# Nanobody design against a HicB family antitoxin

The target is a bacterial type II toxin-antitoxin system HicB family antitoxin, possibly a single domain of it.

Target sequence: MSHKFTAIVQQHGPFWIGWIVEVPGVNGQGSTRRELLDSLRSALRQTLEMNRDDALAAAEPPYEQEMIEVEAP

Starting nanobody, numbered sequentially along the chain: QVQLVESGGGLVQTGGSLRLSCAASGRSFSRYTMGWFRQAPGKEREFVSSINGDDGSTFYANSVKGRFTISRDNAKNTVYLQMNSLKAEDTAVYYCAAAAPISAEGFGEPLAGYWGQGTQVTVSS

Predicted structure:
């Protein structure tokens, strides 16, 4: 399964800022482009984990989980 | 639909108090770092206070330390800012913001993935 995501990156004065296109609410900042991307990776990983945890907590037992794959557009 | 909605702003005299609320909906923000920013007329928006969702640690701008207290009630999905000993320079639009879990100390404006629309606080002599 691909784990690739699209980051928008911008230089804004002395800082680099950005966000993840596919996942709302994932933003980052860094003093270098590399630091920005590290910020985005951390925020993305935590957001995906929280989204998964929230969705599972909302599921009423009994339920099953199925893995599905889709190709990115 | 994720939303942050601030309330509690208003007109108050120097030395007075106000309590701001930020009601969140559309998802749980209990693990998010939540914060308050403010923007006075003609100035850039500045950090005021933040609270970490994981351990509840807080951080304050030097200009508000000892006067403002941030808190959260996860059961209500709500963050508060208690503002005491208000000064004219506290006059601003106050914004609630949320970021993925980060240190409260490190919450900068570009890290916020969600913003409220703001509530006006006016402190008069």
């Amino acid at each position: 399964m691909s784990h690739k995501f699209t980051a928008i990156v911008q230089q804004h004065g002395p800082f680099w800022i950005g966000w993840i296109v596919e996942v709302p609410g994932v933003n980052g900042q860094g003093s270098t482009r590399r630091e920005l991307l590290d910020s985005l990776r951390s925020a993305l990983r935590q957001t995906l984990e929280m989204n998964r945890d929230d969705a599972l907590a909302a599921a009423e037992p009994p339920y099953e989980q199925e893995m599905i794959e889709v190709e990115a557009p | 639909q994720v939303q942050l909605v601030e309330s509690g702003g208003g007109l108050v005299q120097t030395g007075g108090s106000l309590r701001l609320s930020c009601a969140a909906s559309g998802r749980s923000f209990s693990r998010y770092t939540m914060g308050w920013f403010r923007q006075a007329p003609g100035k850039e928006r500045e950090f005021v206070s933040s609270i970490n969702g994981d351990d509840g640690s807080t951080f304050y701008a030097n200009s508000v330390k000892g006067r403002f207290t941030i808190s959260r009630d996860n059961a209500k999905n709500t963050v508060y800012l208690q503002m005491n000993s208000l000064k004219a320079e506290d006059t601003a639009v106050y914004y609630c913001a949320a970021a993925a879990p980060i240190s409260a100390e490190g919450f900068g404006e570009p890290l916020a993935g969600y913003w409220g629309q703001g509530t006006q606080v006016t402190v008069s002599s």

All structures and binding outcomes here were computed, and none was measured.

1. With G108A in place, the binder was predicted to underperform its parent, the starting design. Gly108, in the binder's CDR3, had only grazed target Gln29, and with alanine no reliable complex emerged. Glycine may have allowed a loop conformation that alanine disfavors.

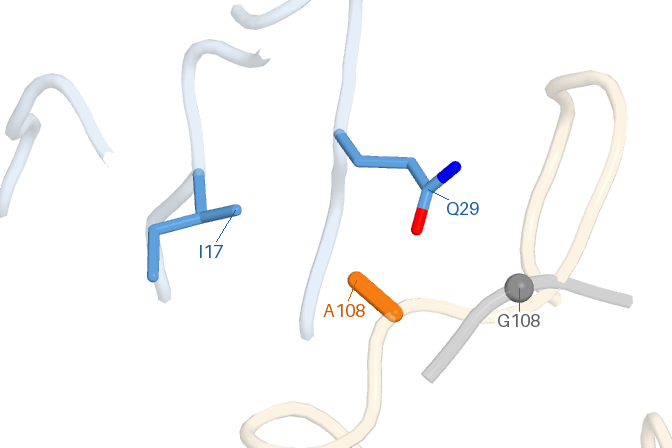
G108A near target Ile17 and Gln29, with the old side chain gray, the new one orange and target residues blue. Each close-up shows one of several predicted models, with close polar atoms joined by dashes; the description keeps to bonds found in a majority of the models.

2. For Y32W, in CDR1, the predicted outcome was little change in affinity. Tryptophan lay against helical Met50 of the target, as tyrosine had, suggesting that either aromatic ring suited the methionine. Binder Arg31 gained a salt bridge to target Asp54, and binder Ala112 a backbone hydrogen bond to target Asn27, without evident benefit. The parent was retained.

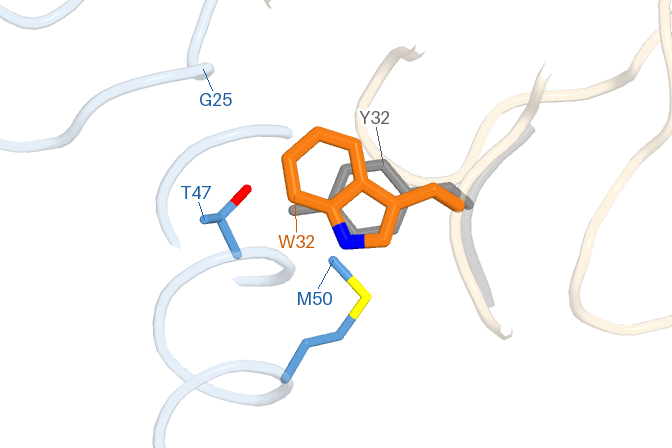
Y32W with target Gly25, Thr47 and Met50.

3. The CDR3 pair G108P and P110I fell far below the parent in predicted binding. Pro110 had rested on target strand residues Ile17 and Gln29, with Gly108 skimming the latter, but the variant had no dependable pose. Moving a proline could have distorted the loop, though neither change could be blamed individually.

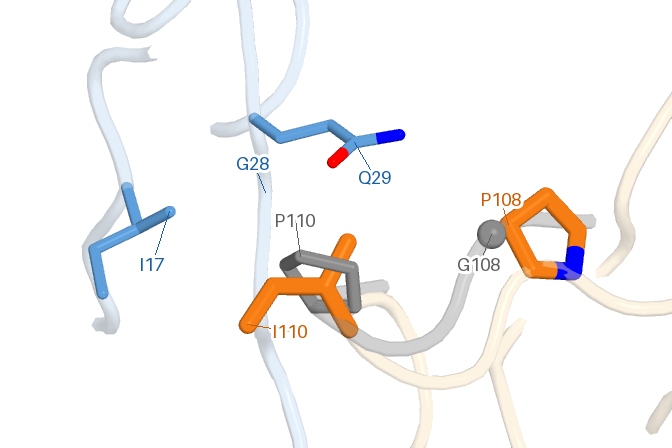
G108P and P110I with target Ile17, Gly28 and Gln29.

4. The P110Y variant gained greatly in predicted affinity. Tyrosine kept proline's contacts with target Ile17 and Gln29, extended the packing to His12 and Phe15, and hydrogen-bonded to His12. It also made a backbone hydrogen bond with Gln29, while binder Ala112 made one with target Asn27. The ring probably covered more of the strand surface, and replacing proline freed a backbone NH for bonding. This variant became the parent.

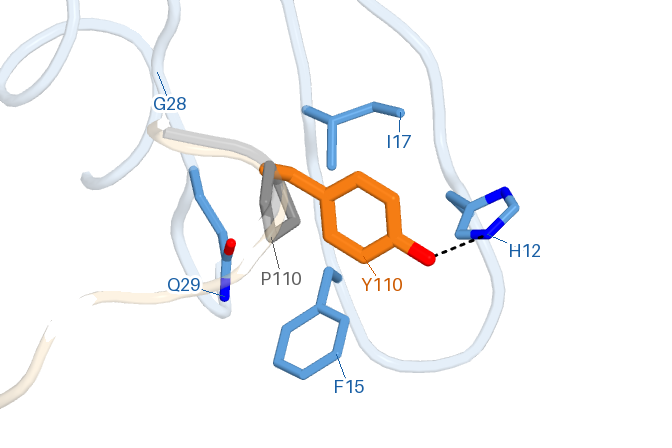
P110Y with target His12, Phe15, Ile17, Gly28 and Gln29.

5. The A112P variant, also in CDR3, was predicted to be a far weaker binder than the parent. Ala112 had formed a backbone hydrogen bond to target Asn27, whereas the proline variant could not be docked with confidence. Proline lacks an amide hydrogen and restricts the backbone, either of which could have disturbed pairing with the target strand.

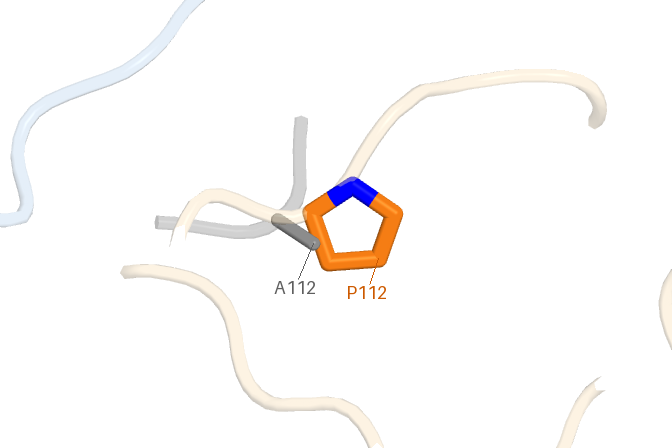
A112P, laid onto the parent's pose, with no target residue near enough to draw.

6. Y32I was evaluated next, and the prediction was strongly unfavorable. Isoleucine still touched target Met50, but binder Pro101 lost its backbone hydrogen bond to target Gln46. A branched aliphatic side chain may have supported this part of the interface less well than a flat ring.

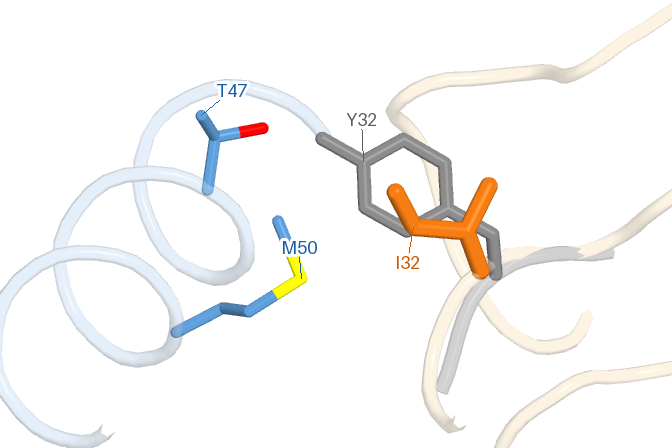
Y32I with target Thr47 and Met50.

7. With A100I and L111I together in CDR3, the binder was expected to bind far less well than the parent. Ala100 had sat against target Ala43 in the helix, and Leu111 against Gly28 and Gln29 in the strand. No convincing pose remained. Branching close to the backbone might have crowded either site, but the two effects were not separable.

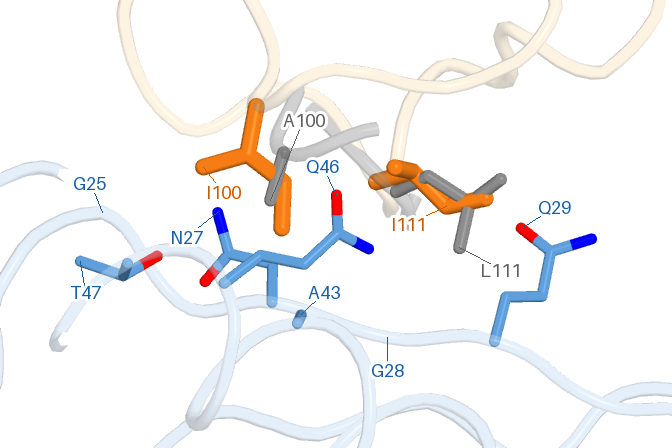
A100I and L111I with target Gly25, Asn27, Gly28, Gln29, Ala43, Gln46 and Thr47.

8. For S103N with Y110T, both in CDR3, the predicted outcome was a large loss of affinity. Position 103 had no consistent target contact before or after. Thr110 touched target Ile17 and hydrogen-bonded to Gln29, but did not reach His12 or Phe15, and binder Ala112 lost its bond to target Asn27. Removing the ring was the likelier cause, although it was not tested alone here.

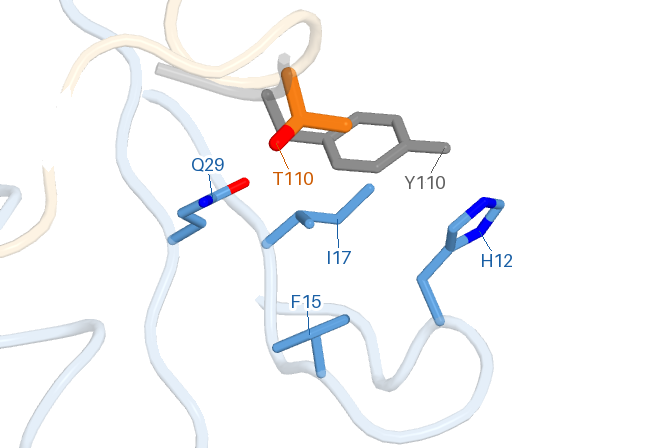
Y110T with target His12, Phe15, Ile17 and Gln29.

9. Y110R stood far behind the parent in predicted binding. Tyrosine's contacts with target His12, Phe15, Ile17 and Gln29 gave way to an uncertain pose. Arginine has length and can donate hydrogen bonds, but a flexible, charged chain apparently made a poor substitute for a ring on this partly hydrophobic patch.

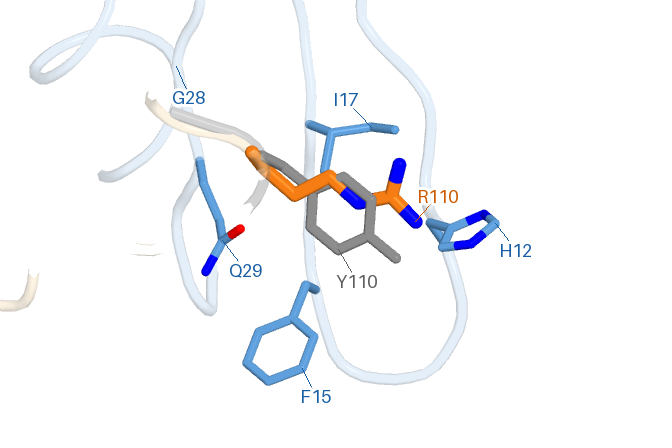
Y110R with target His12, Phe15, Ile17, Gly28 and Gln29.

10. The variant carrying P101L and G108I lost much of its predicted affinity. In CDR3, Pro101 had nestled against target Gln46 and Met50, with a backbone hydrogen bond to Gln46; leucine merely brushed Gln46. Ile108 packed on target Gln29, where glycine had hardly reached, but binder Tyr110 lost its backbone bond to that residue. Either change might have shifted the loop.

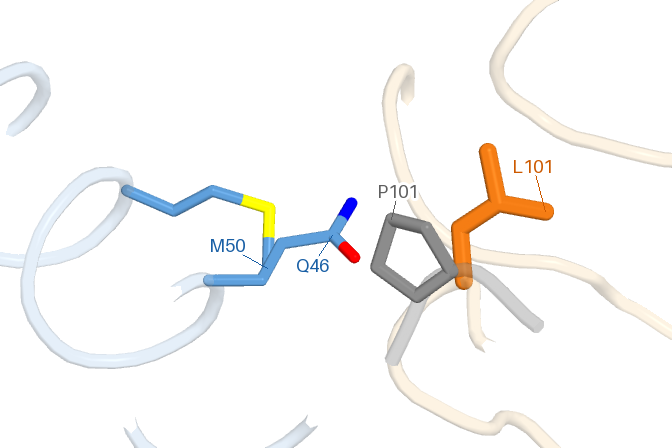
P101L with target Gln46 and Met50.

11. The Y32K and L111M variant was modelled as a much weaker binder than the parent. Tyr32 had covered target Met50, and Leu111 had covered Gly28 and Gln29, but no trustworthy arrangement was found for their replacements. Lysine put a charge where a ring had met a hydrophobic side chain, a plausible penalty, while methionine's own effect remained unknown.

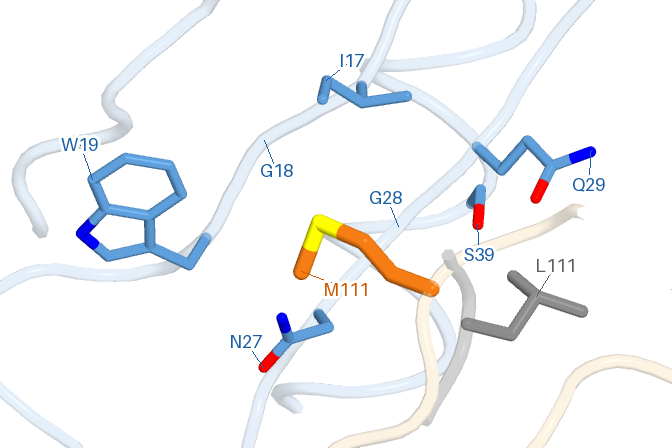
L111M, laid onto the parent's pose, with target Ile17, Gly18, Trp19, Asn27, Gly28, Gln29 and Ser39.

12. Y32L drew a strongly unfavorable prediction. Leucine kept the contact with target Met50, so the contacts alone did not explain the drop. Taken with the isoleucine and tryptophan variants, it suggested that position 32 needed an aromatic ring and that hydrophobicity was not enough.

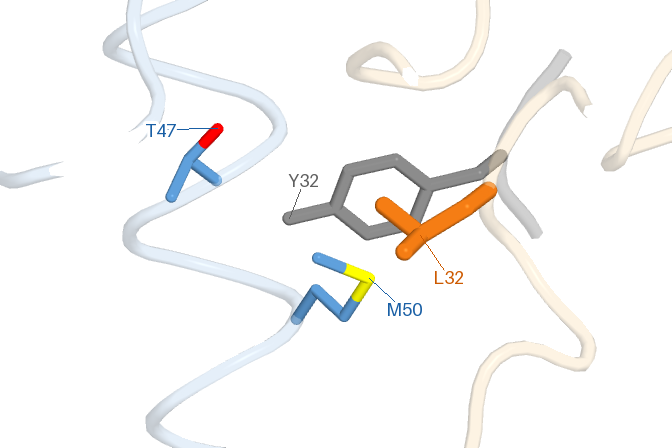
Y32L with target Thr47 and Met50.

13. With Y114R in CDR3, the binder was predicted to fall well short of the parent. Tyr114 had lain over Gly25 in a target loop and hydrogen-bonded to the backbone of Pro24. Arginine yielded no settled pose. Glycine leaves the backbone exposed, and a flat ring probably fitted that surface better.

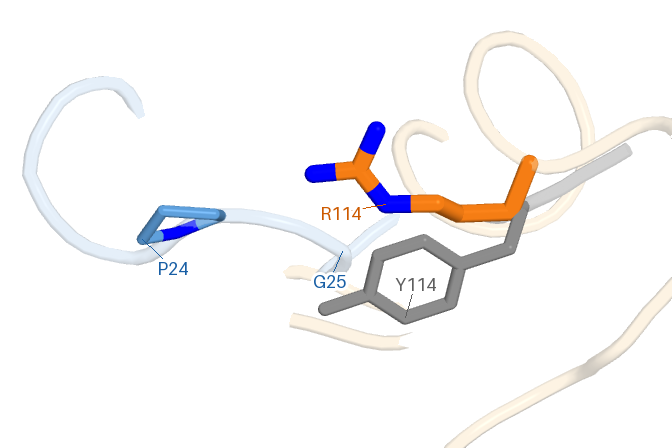
Y114R, laid onto the parent's pose, with target Pro24 and Gly25.

14. For S28G in CDR1 with A100N in CDR3, the computed outcome was a steep loss of affinity. Ser28 had lightly touched target Asp54, and Ala100 had packed against target Ala43; the variant's placement was unreliable. Asparagine may have been too large or polar for that spot, or glycine may have loosened CDR1.

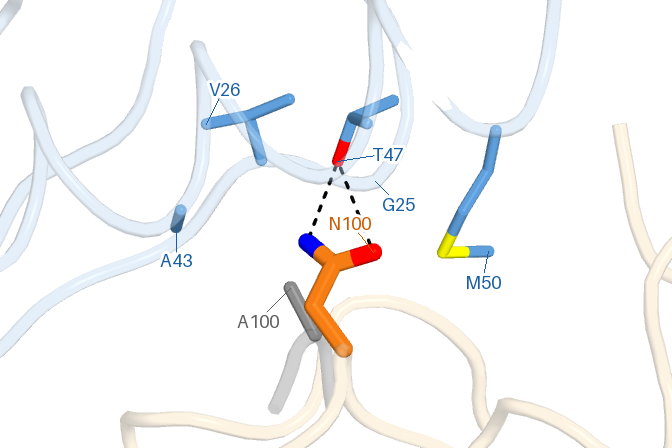
A100N with target Gly25, Val26, Ala43, Thr47 and Met50.

15. R31N, in CDR1, ranked below the parent in predicted binding. Arg31 had packed on target Met50 and Asp53 and formed a salt bridge with Asp53. The shorter, neutral asparagine kept only the Met50 contact, suggesting that reach and positive charge helped at this acidic end of the helix.

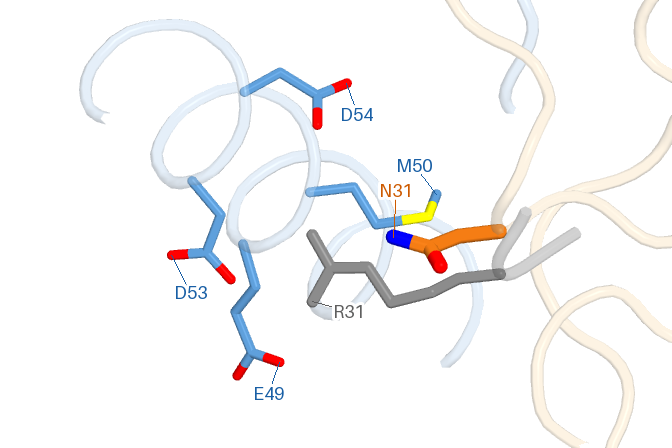
R31N with target Glu49, Met50, Asp53 and Asp54.

16. The variant combining R31Y with the binder's CDR2 change D54H lost heavily in predicted affinity. Binder Asp54 had made no lasting target contact, whereas Arg31 had engaged target Met50 and Asp53. No credible pose was obtained. Losing arginine may have contributed, as with R31N, but an indirect effect of histidine could not be excluded.

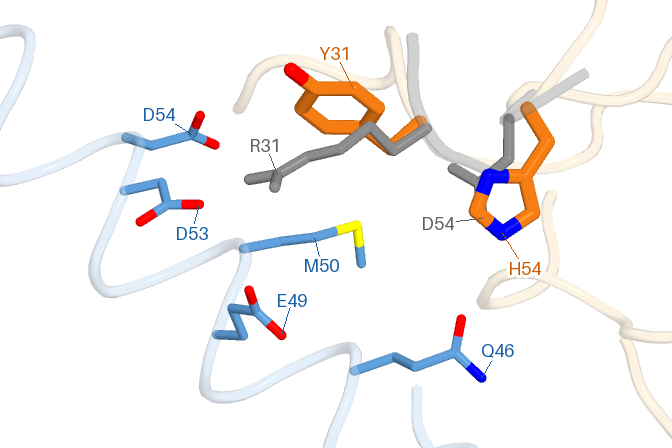
R31Y and D54H with target Gln46, Glu49, Met50, Asp53 and Asp54.

17. The L111Y and Y114F variant was predicted to be a stronger binder than the parent. Tyr111 lay on target Gly28 and Gln29, as leucine had. Phe114 stayed over target Gly25 but, lacking a hydroxyl, gave up the bond to Pro24. Binder Ser28 gained a backbone hydrogen bond to target Asp54, while the binder's Arg31 salt bridge to Asp53 and Ala112 bond to Asn27 disappeared. Rings may have fitted both glycine surfaces well, though neither change could take sole credit. This variant became the parent.

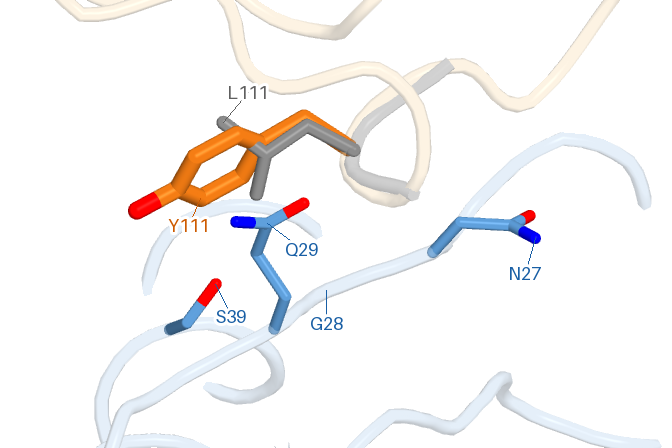
L111Y with target Asn27, Gly28, Gln29 and Ser39.

18. F114I was evaluated, and the computed effect on binding was strongly unfavorable. Isoleucine scarcely reached target Gly25, which phenylalanine had covered. Binder Ser28 lost its bond to target Asp54, and the return of the salt bridge from binder Arg31 to target Asp53 did not compensate. As with Y114R, the missing ring seemed to matter.

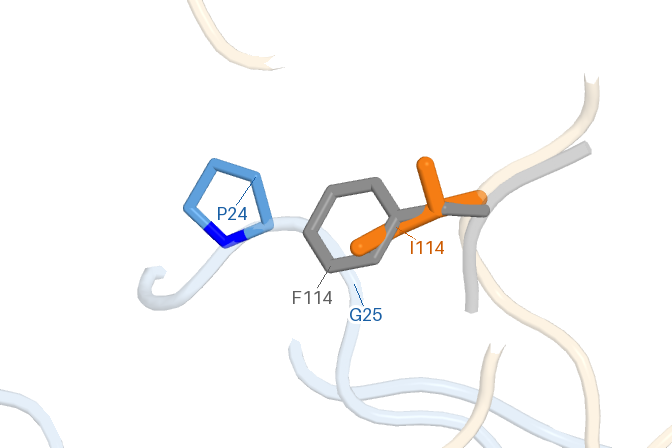
F114I with target Pro24 and Gly25.

The best design overall was variant 17, carrying P110Y, L111Y and Y114F. It had a confidently modelled interface and was predicted to bind far better than the starting nanobody.

Final sequence: QVQLVESGGGLVQTGGSLRLSCAASGRSFSRYTMGWFRQAPGKEREFVSSINGDDGSTFYANSVKGRFTISRDNAKNTVYLQMNSLKAEDTAVYYCAAAAPISAEGFGEYYAGFWGQGTQVTVSS

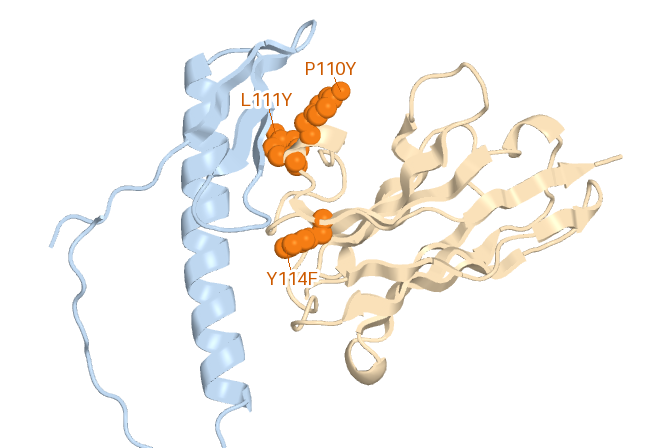
The final complex, with the target pale blue, the binder pale orange and the side chains that differ from the start as orange spheres.

Against the target's strands and adjoining loop, the predictions favored aromatic side chains in CDR3. The clearest gain came from binder Tyr110, which spanned target His12, Ile17 and Gln29 with both packing and hydrogen bonds. Binder Tyr111 over target Gly28 and Gln29, and Phe114 over Gly25, were favored as a pair.

Against the helix, the predictions favored tyrosine or tryptophan at binder position 32, facing target Met50, and arginine at 31, although its salt bridge was not always present. Binder Arg27 and Ser28 added hydrogen bonds to target Asn51 and Asp54. Small Ala100 against target Ala43, and Pro101 against Gln46 and Met50, seemed best kept, though they were changed only alongside other residues.

The predictions argued against non-aromatic replacements at binder positions 32, 110 and 114, against proline at 112, and against giving up the glycine at 108.